# A helical minibinder on a Microbulbifer tetratricopeptide repeat protein

The starting design was a 69-residue minibinder with two helices and a connecting loop, both helices lying against a tetratricopeptide repeat-containing protein from Microbulbifer.

Target: MTNPIIARLRAQLDQGRDSPLLRFGLGSALFNEKAYGEAAEHLQLCVEQMPDHSAAWKLLGRSQLALGDYDRARKAFTSGLEVARMKGDKQVEREIEVFLRKADKLAGN

Starting binder: SVREAIEAILDIIAGYLLIKPAYESYMKGKNIKPENRKRAERLLREAQEFFKEDIKEGIKKLKEAIKSQ

Structure prediction before any mutation:
């Protein structure tokens, strides 16, 4: 039925206990459940509060890629690539470069 | 019931355990500005405090359930 971790994280947010770390955790759990639309909603709010969370941009783009929203996915990957480079997160930088190429290919190549 | 109270605590702990990795994912960069690092540390503490409050309440409910057995 409902994943209890997802339910607990939602309950925290519904009580007004908003945090970009909670939103990232919830978005990541939703992504793993393939609930890409809700994952993208929470990850979008995460990056609005922590715009230099490069892994959150990556996961946002991956969620949008899975939804077939290639324009939004490319925008999220581009933003994440910029911040990953600026803060020296080499692993996320390399991962986003791969996903951005995939998004470009799917968007009409 | 005692089982229900225990299960609620375990669910809270499971949610709590996702907060640290979210913070660690952010902190992987080598060039994070000091003010952004301090903000991330504050955000970690605040999110963890939400779950600590829930754990305290869960323990209180567990104690009441035990007394009612």
């Amino acid at each position: 039925m409902t994943n209890p971790i997802i339910a607990r994280l939602r309950a925290q947010l519904d009580q007004g206990r908003d945090s970009p770390l909670l939103r990232f955790g919830l978005g990541s759990a939703l992504f793993n459940e393939k609930a890409y639309g809700e994952a993208a909603e929470h990850l979008q709010l995460c990056v609005e509060q922590m715009p230099d969370h490069s892994a959150a941009w990556k996961l946002l783009g991956r969620s949008q890629l899975a939804l077939g929203d290639y324009d939004r996915a490319r925008k999220a990957f581009t933003s994440g690539l910029e911040v990953a480079r600026m803060k020296g997160d080499k692993q996320v930088e390399r991962e986003i470069e791969v996903f951005l190429r995939k998004a470009d290919k799917l968007a009409g190549n | 019931s005692v089982r229900e109270a225990i299960e609620a605590i375990l669910d809270i702990i499971a949610g709590y355990l996702l907060i640290k990795p979210a913070y660690e994912s952010y902190m992987k960069g080598k060039n994070i500005k000091p003010e952004n690092r301090k903000r991330a540390e504050r955000l970690l503490r605040e999110a963890q405090e939400f779950f600590k409050e829930d754990i305290k309440e869960g323990i209180k409910k567990l104690k009441e359930a035990i007394k009612s057995q």

From the binder's first helix, I19, A22 and Y23 gathered around target L21, while Y26 reached target M50, D52 and H53. The loop ran along target K87. From the second helix, L43 rested on target P20, L21 and M50, and F50 and D54 met target R17.

All structures and effects on binding described here were computed, not measured. Each mutant was compared with the parent sequence, the best binder design up to that point.

## Around target R17, R8 and D52

The binder was changed by S25A, F50W and E53D, and predicted binding was enhanced. W50 kept the contact with target R17 and extended to S19, perhaps an advantage of the broader ring. A25 left target F24, and D53 had no lasting partner. Though their effects could not be separated, all three entered the parent sequence.

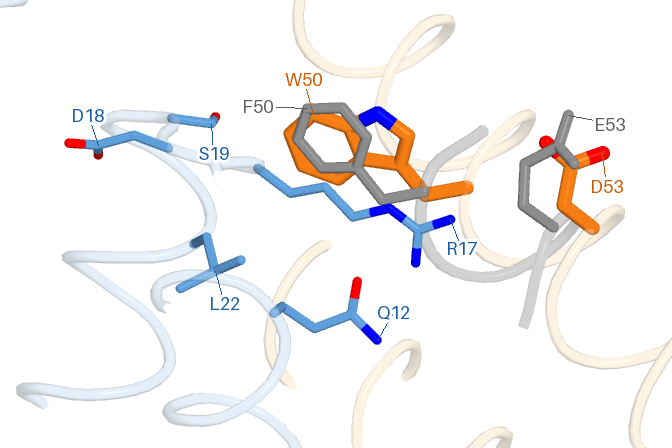
F50W and E53D near target R17 and S19, with old side chains gray, new ones orange and target residues blue. These views use one predicted model apiece and draw its polar contacts as dashes; some don't hold up in repeat predictions, and the text doesn't count them.

After D11Y and N36D, modelled binding moved upward. Y11 settled on target P4, which the aspartate had only grazed. D36 traded a hydrogen bond to target D52 for a nearby like charge, ordinarily a poor exchange. The tyrosine, or a new hydrogen bond from binder N31 to the target's M86 backbone, may have compensated. Both mutations were kept.

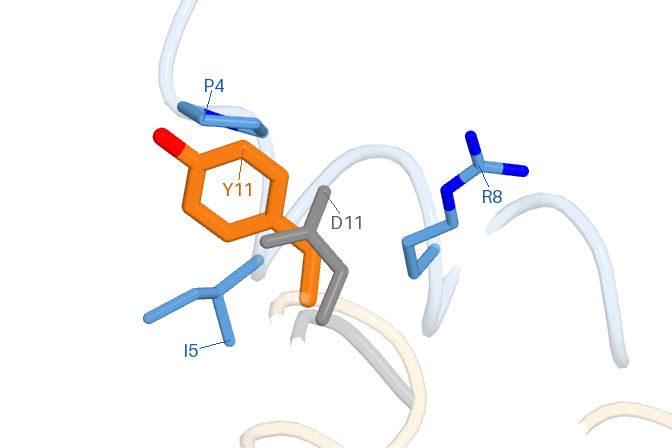
D11Y beside target P4, I5 and R8.

The predicted consequence of Y26R and K28H was a large loss. No reliable pose emerged. Binder K28 had been peripheral, whereas Y26 had covered target M50, D52 and H53 and hydrogen-bonded to D52 and K87, so losing the ring was the likelier cause.

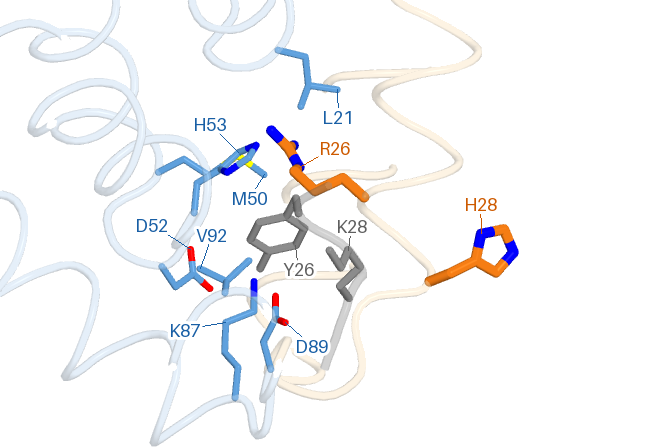
Y26R and K28H overlaid on the earlier pose, near target M50, D52, H53 and D89.

Between the parent sequence and the I12D, W50D mutant, the parent was by far the better predicted binder. D12 gained a salt bridge to target R8, while D50 retained R17 but lost D18 and S19. Placing carboxylates where they shed water may have cost more than the pairing returned.

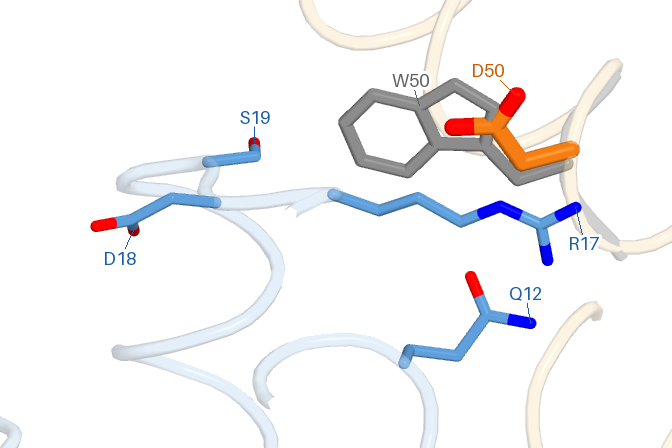
W50D beside target R17, D18 and S19.

With Y11D, L18A, P21F and W50N in place, the binder was predicted to outbind the parent sequence. The restored D11 formed a salt bridge with target R8, A18 fitted against target L9, and F21 reached target F24, where proline had made no lasting contact. Removing that proline probably also helped the helix. N50 still met target R17, so a ring there was dispensable in this combination. All four were carried forward.

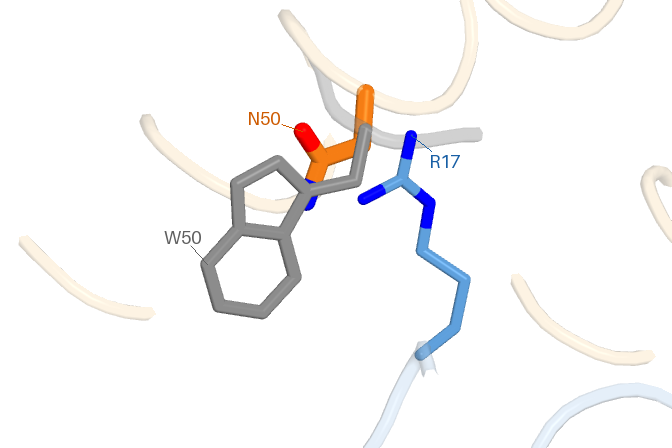
W50N at target R17, with the old binder overlaid on the new pose.

## The hydrophobic patch at target L21 and F24

The next mutations were G15A, D36N and L43E, and the computed outcome was a steep decline. A15 remained marginal, and N36 recovered its hydrogen bond to target D52. E43, however, left target M50 and brought a charge against P20 and L21, a plausible source of the damage. Binder F21 also lost target F24.

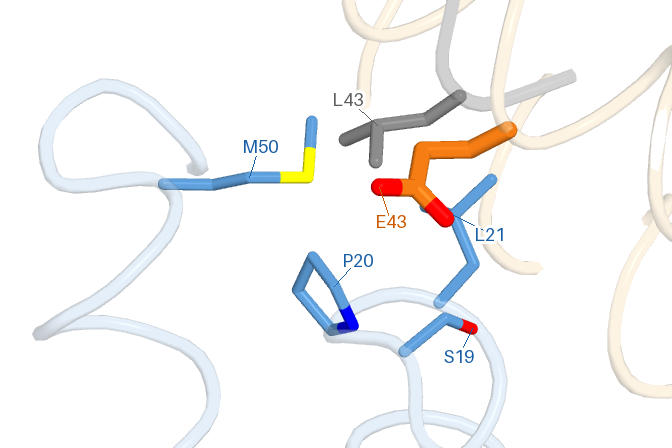
L43E among target P20, L21 and M50.

Introducing F21Y and K28R had no net effect on predicted binding. Y21 lay on target F24 as phenylalanine had, suggesting room for the hydroxyl. R28 made fuller contact with target D89, without evident benefit. The parent sequence was retained.

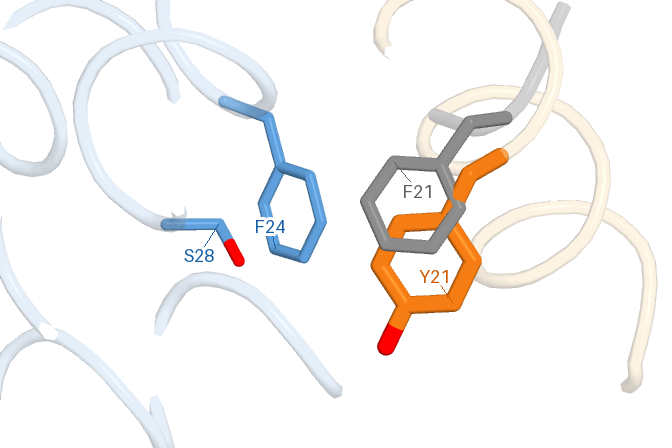
F21Y beside target F24 and S28.

Modelled binding moved downward after A18V, A22G and D54E. A22 had nestled against target L21 and F24, its backbone hydrogen-bonded to H53. Glycine gave up that fit and may have loosened the helix. V18 shifted from target L9 to G25, and E54 swapped target R17 for R8 and Q12, so the cause was not isolated.

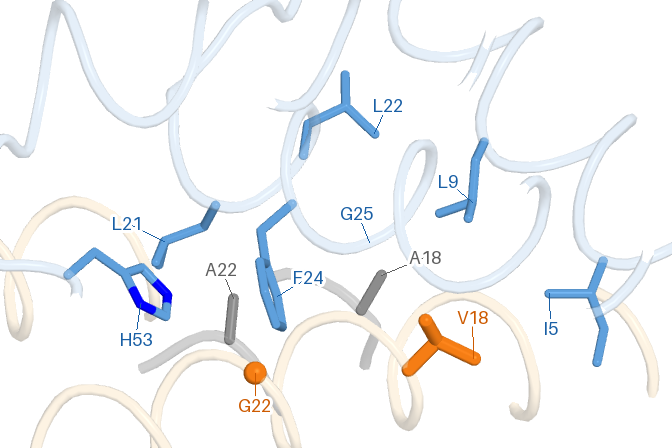
A22G and A18V near target L9, L21, F24 and G25.

L10F, A22M, Y26N and R39Y brought a large predicted loss. The binder adopted a different pose, with M22 on target L21, L22 and G25, and N26 away from M50 and D52. F10 lost target R8, and Y39 could not preserve the salt bridge to target D52. Enlarging residue 22 while shrinking 26 probably spoiled the original fit.

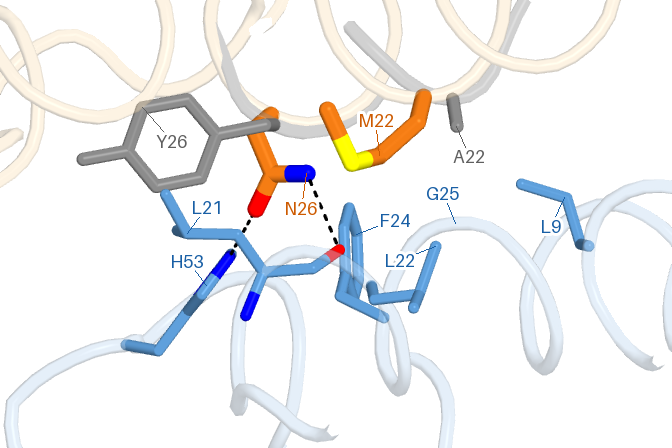
Y26N and A22M near target L21, F24 and H53, with the old binder overlaid on the new pose.

Against the L10P, L43Q mutant, the parent sequence was the better predicted binder. Q43 hydrogen-bonded to the target's L21 backbone but left M50, as glutamate had. P10 lost target R8 and probably strained the first helix.

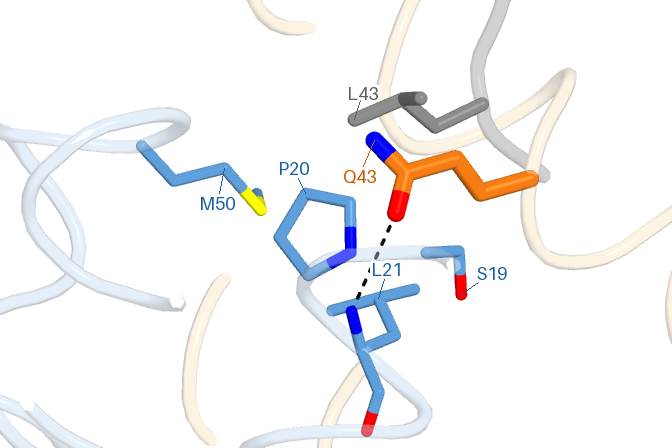
L43Q near target P20, L21 and M50.

## The second helix and its neighbours

With I12L and N50R, the binder was predicted to fall far short of the parent sequence. Residue 12 scarcely reached the target in either form. R50 only brushed target R17, against which asparagine had rested, and repulsion between the arginines was a reasonable suspect.

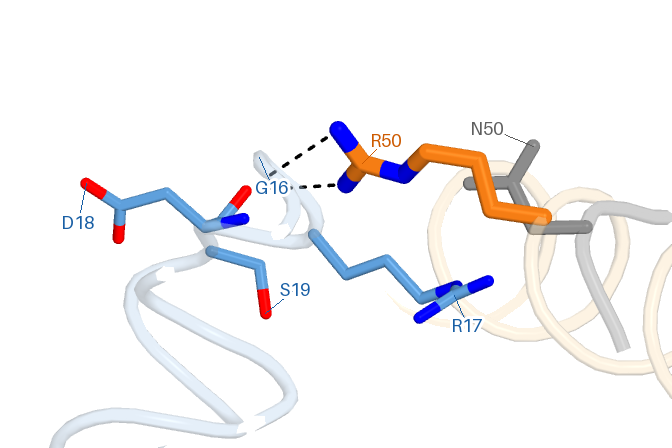
N50R near target G16 and R17.

For L10H, K30E and N50Y, the computed result was a sharp decline. H10 lost target R8, and binder R39 lost its salt bridge to target D52. Yet E30 kept the backbone hydrogen bond to target K87, and Y50 lay on target R17 as earlier aromatics had. The contacts did not explain so large a drop.

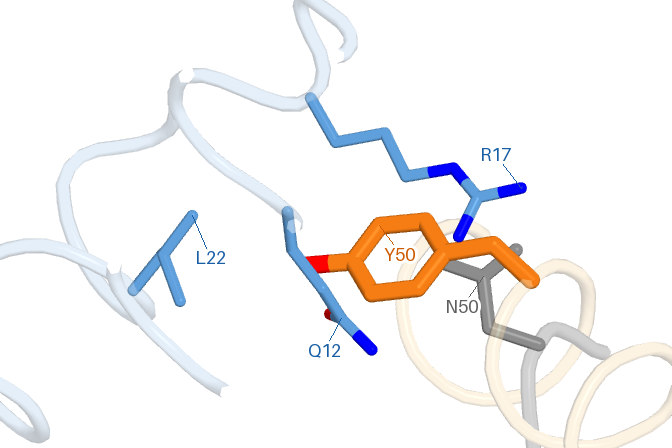
N50Y at target R17, with the old binder overlaid on the new pose.

Changing the binder by D11P, D36E and L43K severely impaired predicted binding. P11 forfeited the salt bridge to target R8, and E36 kept a like charge near target D52. K43 held target M50 but lost P20, and binder Y23 came off target L21. Again a polar residue at 43 fared poorly, though the helical proline could also have been responsible.

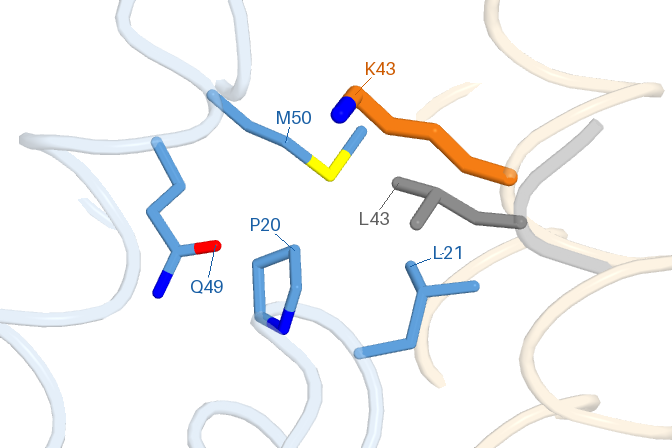
L43K near target P20, L21 and M50.

## The first helix and the loop

After E7K and A25Y, modelled binding moved neither up nor down. K7 lost the salt bridge to target R8, and Y25 lay on target F24 while binder F21 came away, so one ring may have stood in for the other. Binder R39 also released target D52. The parent sequence stayed.

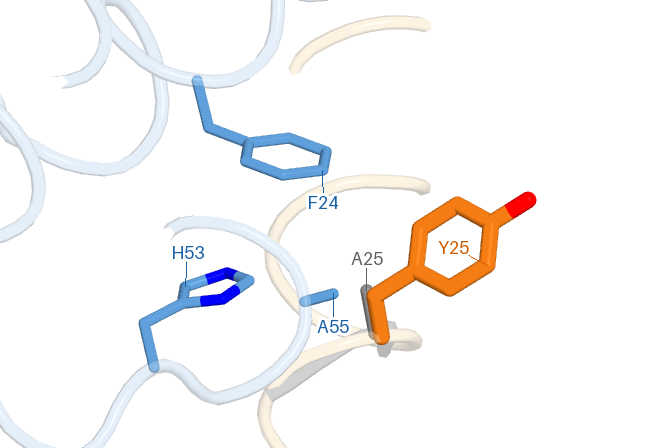
A25Y beside target F24, H53 and A55.

The predicted consequence of Y23L, A25P and D54A was a heavy loss. The pose changed: L23 sat on target L9 instead of L21, P25 left target F24, and A54 had no salt bridge to target R17. Since tyrosine had been tolerated at 25, proline's effect on the backbone was a likelier problem than its size.

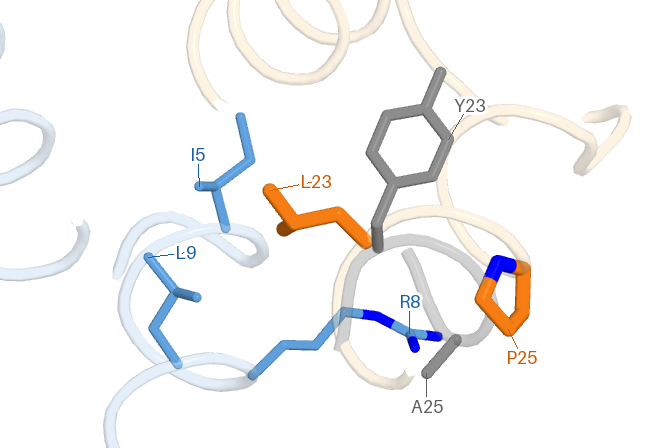
Y23L and A25P near target I5, R8 and L9, with the old binder overlaid on the new pose.

The parent sequence was a better predicted binder than the I12A, A25E, G29P mutant. A12 stayed marginal, and E25 left target F24. P29 pressed on target K87 and D89, but binder K30 lost its backbone hydrogen bond to K87, suggesting that proline had reshaped the loop.

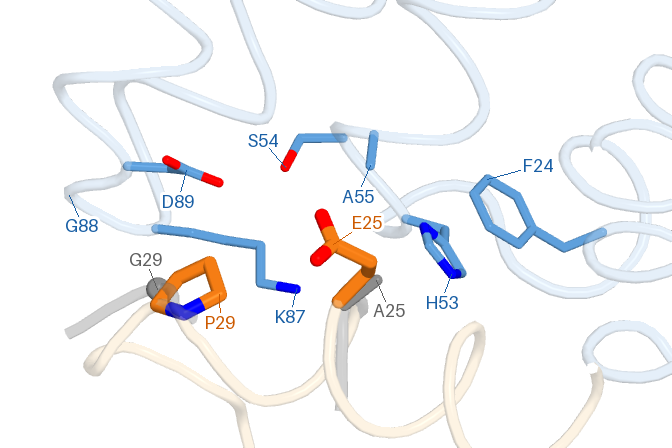
G29P and A25E near target F24, K87 and D89.

With E7R, A14P, A22P and D54W, the binder was predicted to underperform the parent sequence badly. It could not be placed with confidence. The mutations removed acidic partners of target R8 and R17 and put two prolines into the first helix, either of which might have disrupted it.

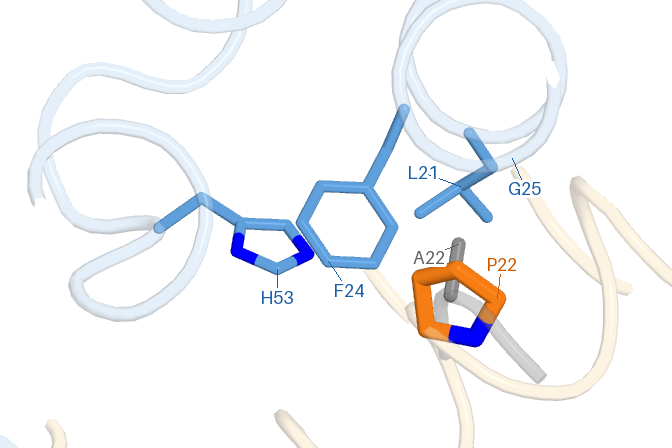
A22P overlaid on the earlier pose, beside target L21, F24 and H53.

For A22W, Y26N and K33Y, the computed outcome was a steep decline. There was no dependable pose to inspect. Binder K33 had merely skimmed target M86, so suspicion fell on tryptophan crowding the alanine's site at target L21 and F24, and on the missing ring at 26.

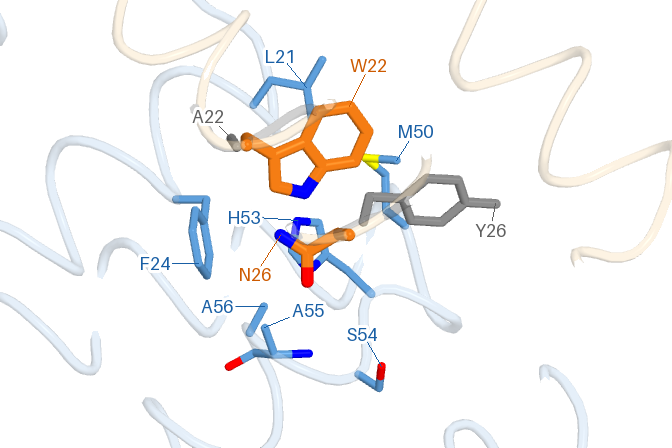
A22W and Y26N overlaid on the earlier pose, near target L21, F24, M50 and H53.

## What this target wants from a binder

The best design came from the Y11D, L18A, P21F, W50N mutant. It differed from the start by L18A, P21F, S25A, N36D, F50N and E53D, had a confidently modelled interface, and was predicted to bind far better.

Final binder: SVREAIEAILDIIAGYLAIKFAYEAYMKGKNIKPEDRKRAERLLREAQENFKDDIKEGIKKLKEAIKSQ

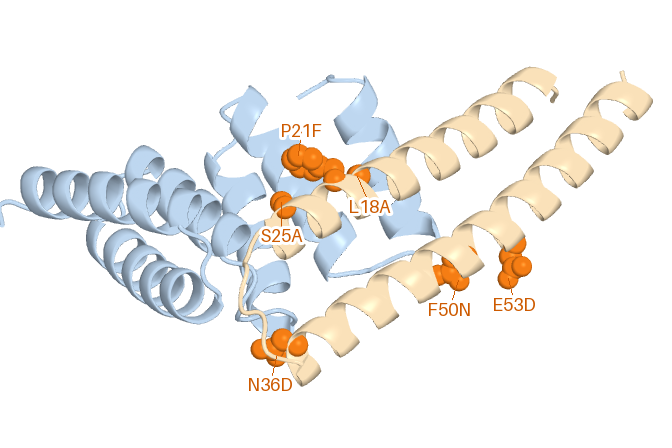
The final complex, with the target pale blue, the binder pale orange and side chains that differ from the start as orange spheres.

No mutation was tested alone, so the preferences are inferences. The predictions favored a hydrophobic centre: binder I19 and Y23 on target L21, a small alanine at 22, an aromatic at 21 against target F24, and leucine at 43 on target P20 and M50. They also favored Y26 spanning target M50, D52 and H53, with the loop backbone hydrogen-bonded to target K87.

At the edges, they favored binder L10 and D11 against target R8, and D54 and an uncharged residue at 50 against target R17. The salt bridges from binder E7 and R39 seemed expendable, and position 25 accepted alanine or tyrosine. The predictions argued against polar residues at 43, charge at 50, replacing A22 or Y26, and new prolines in the first helix or loop.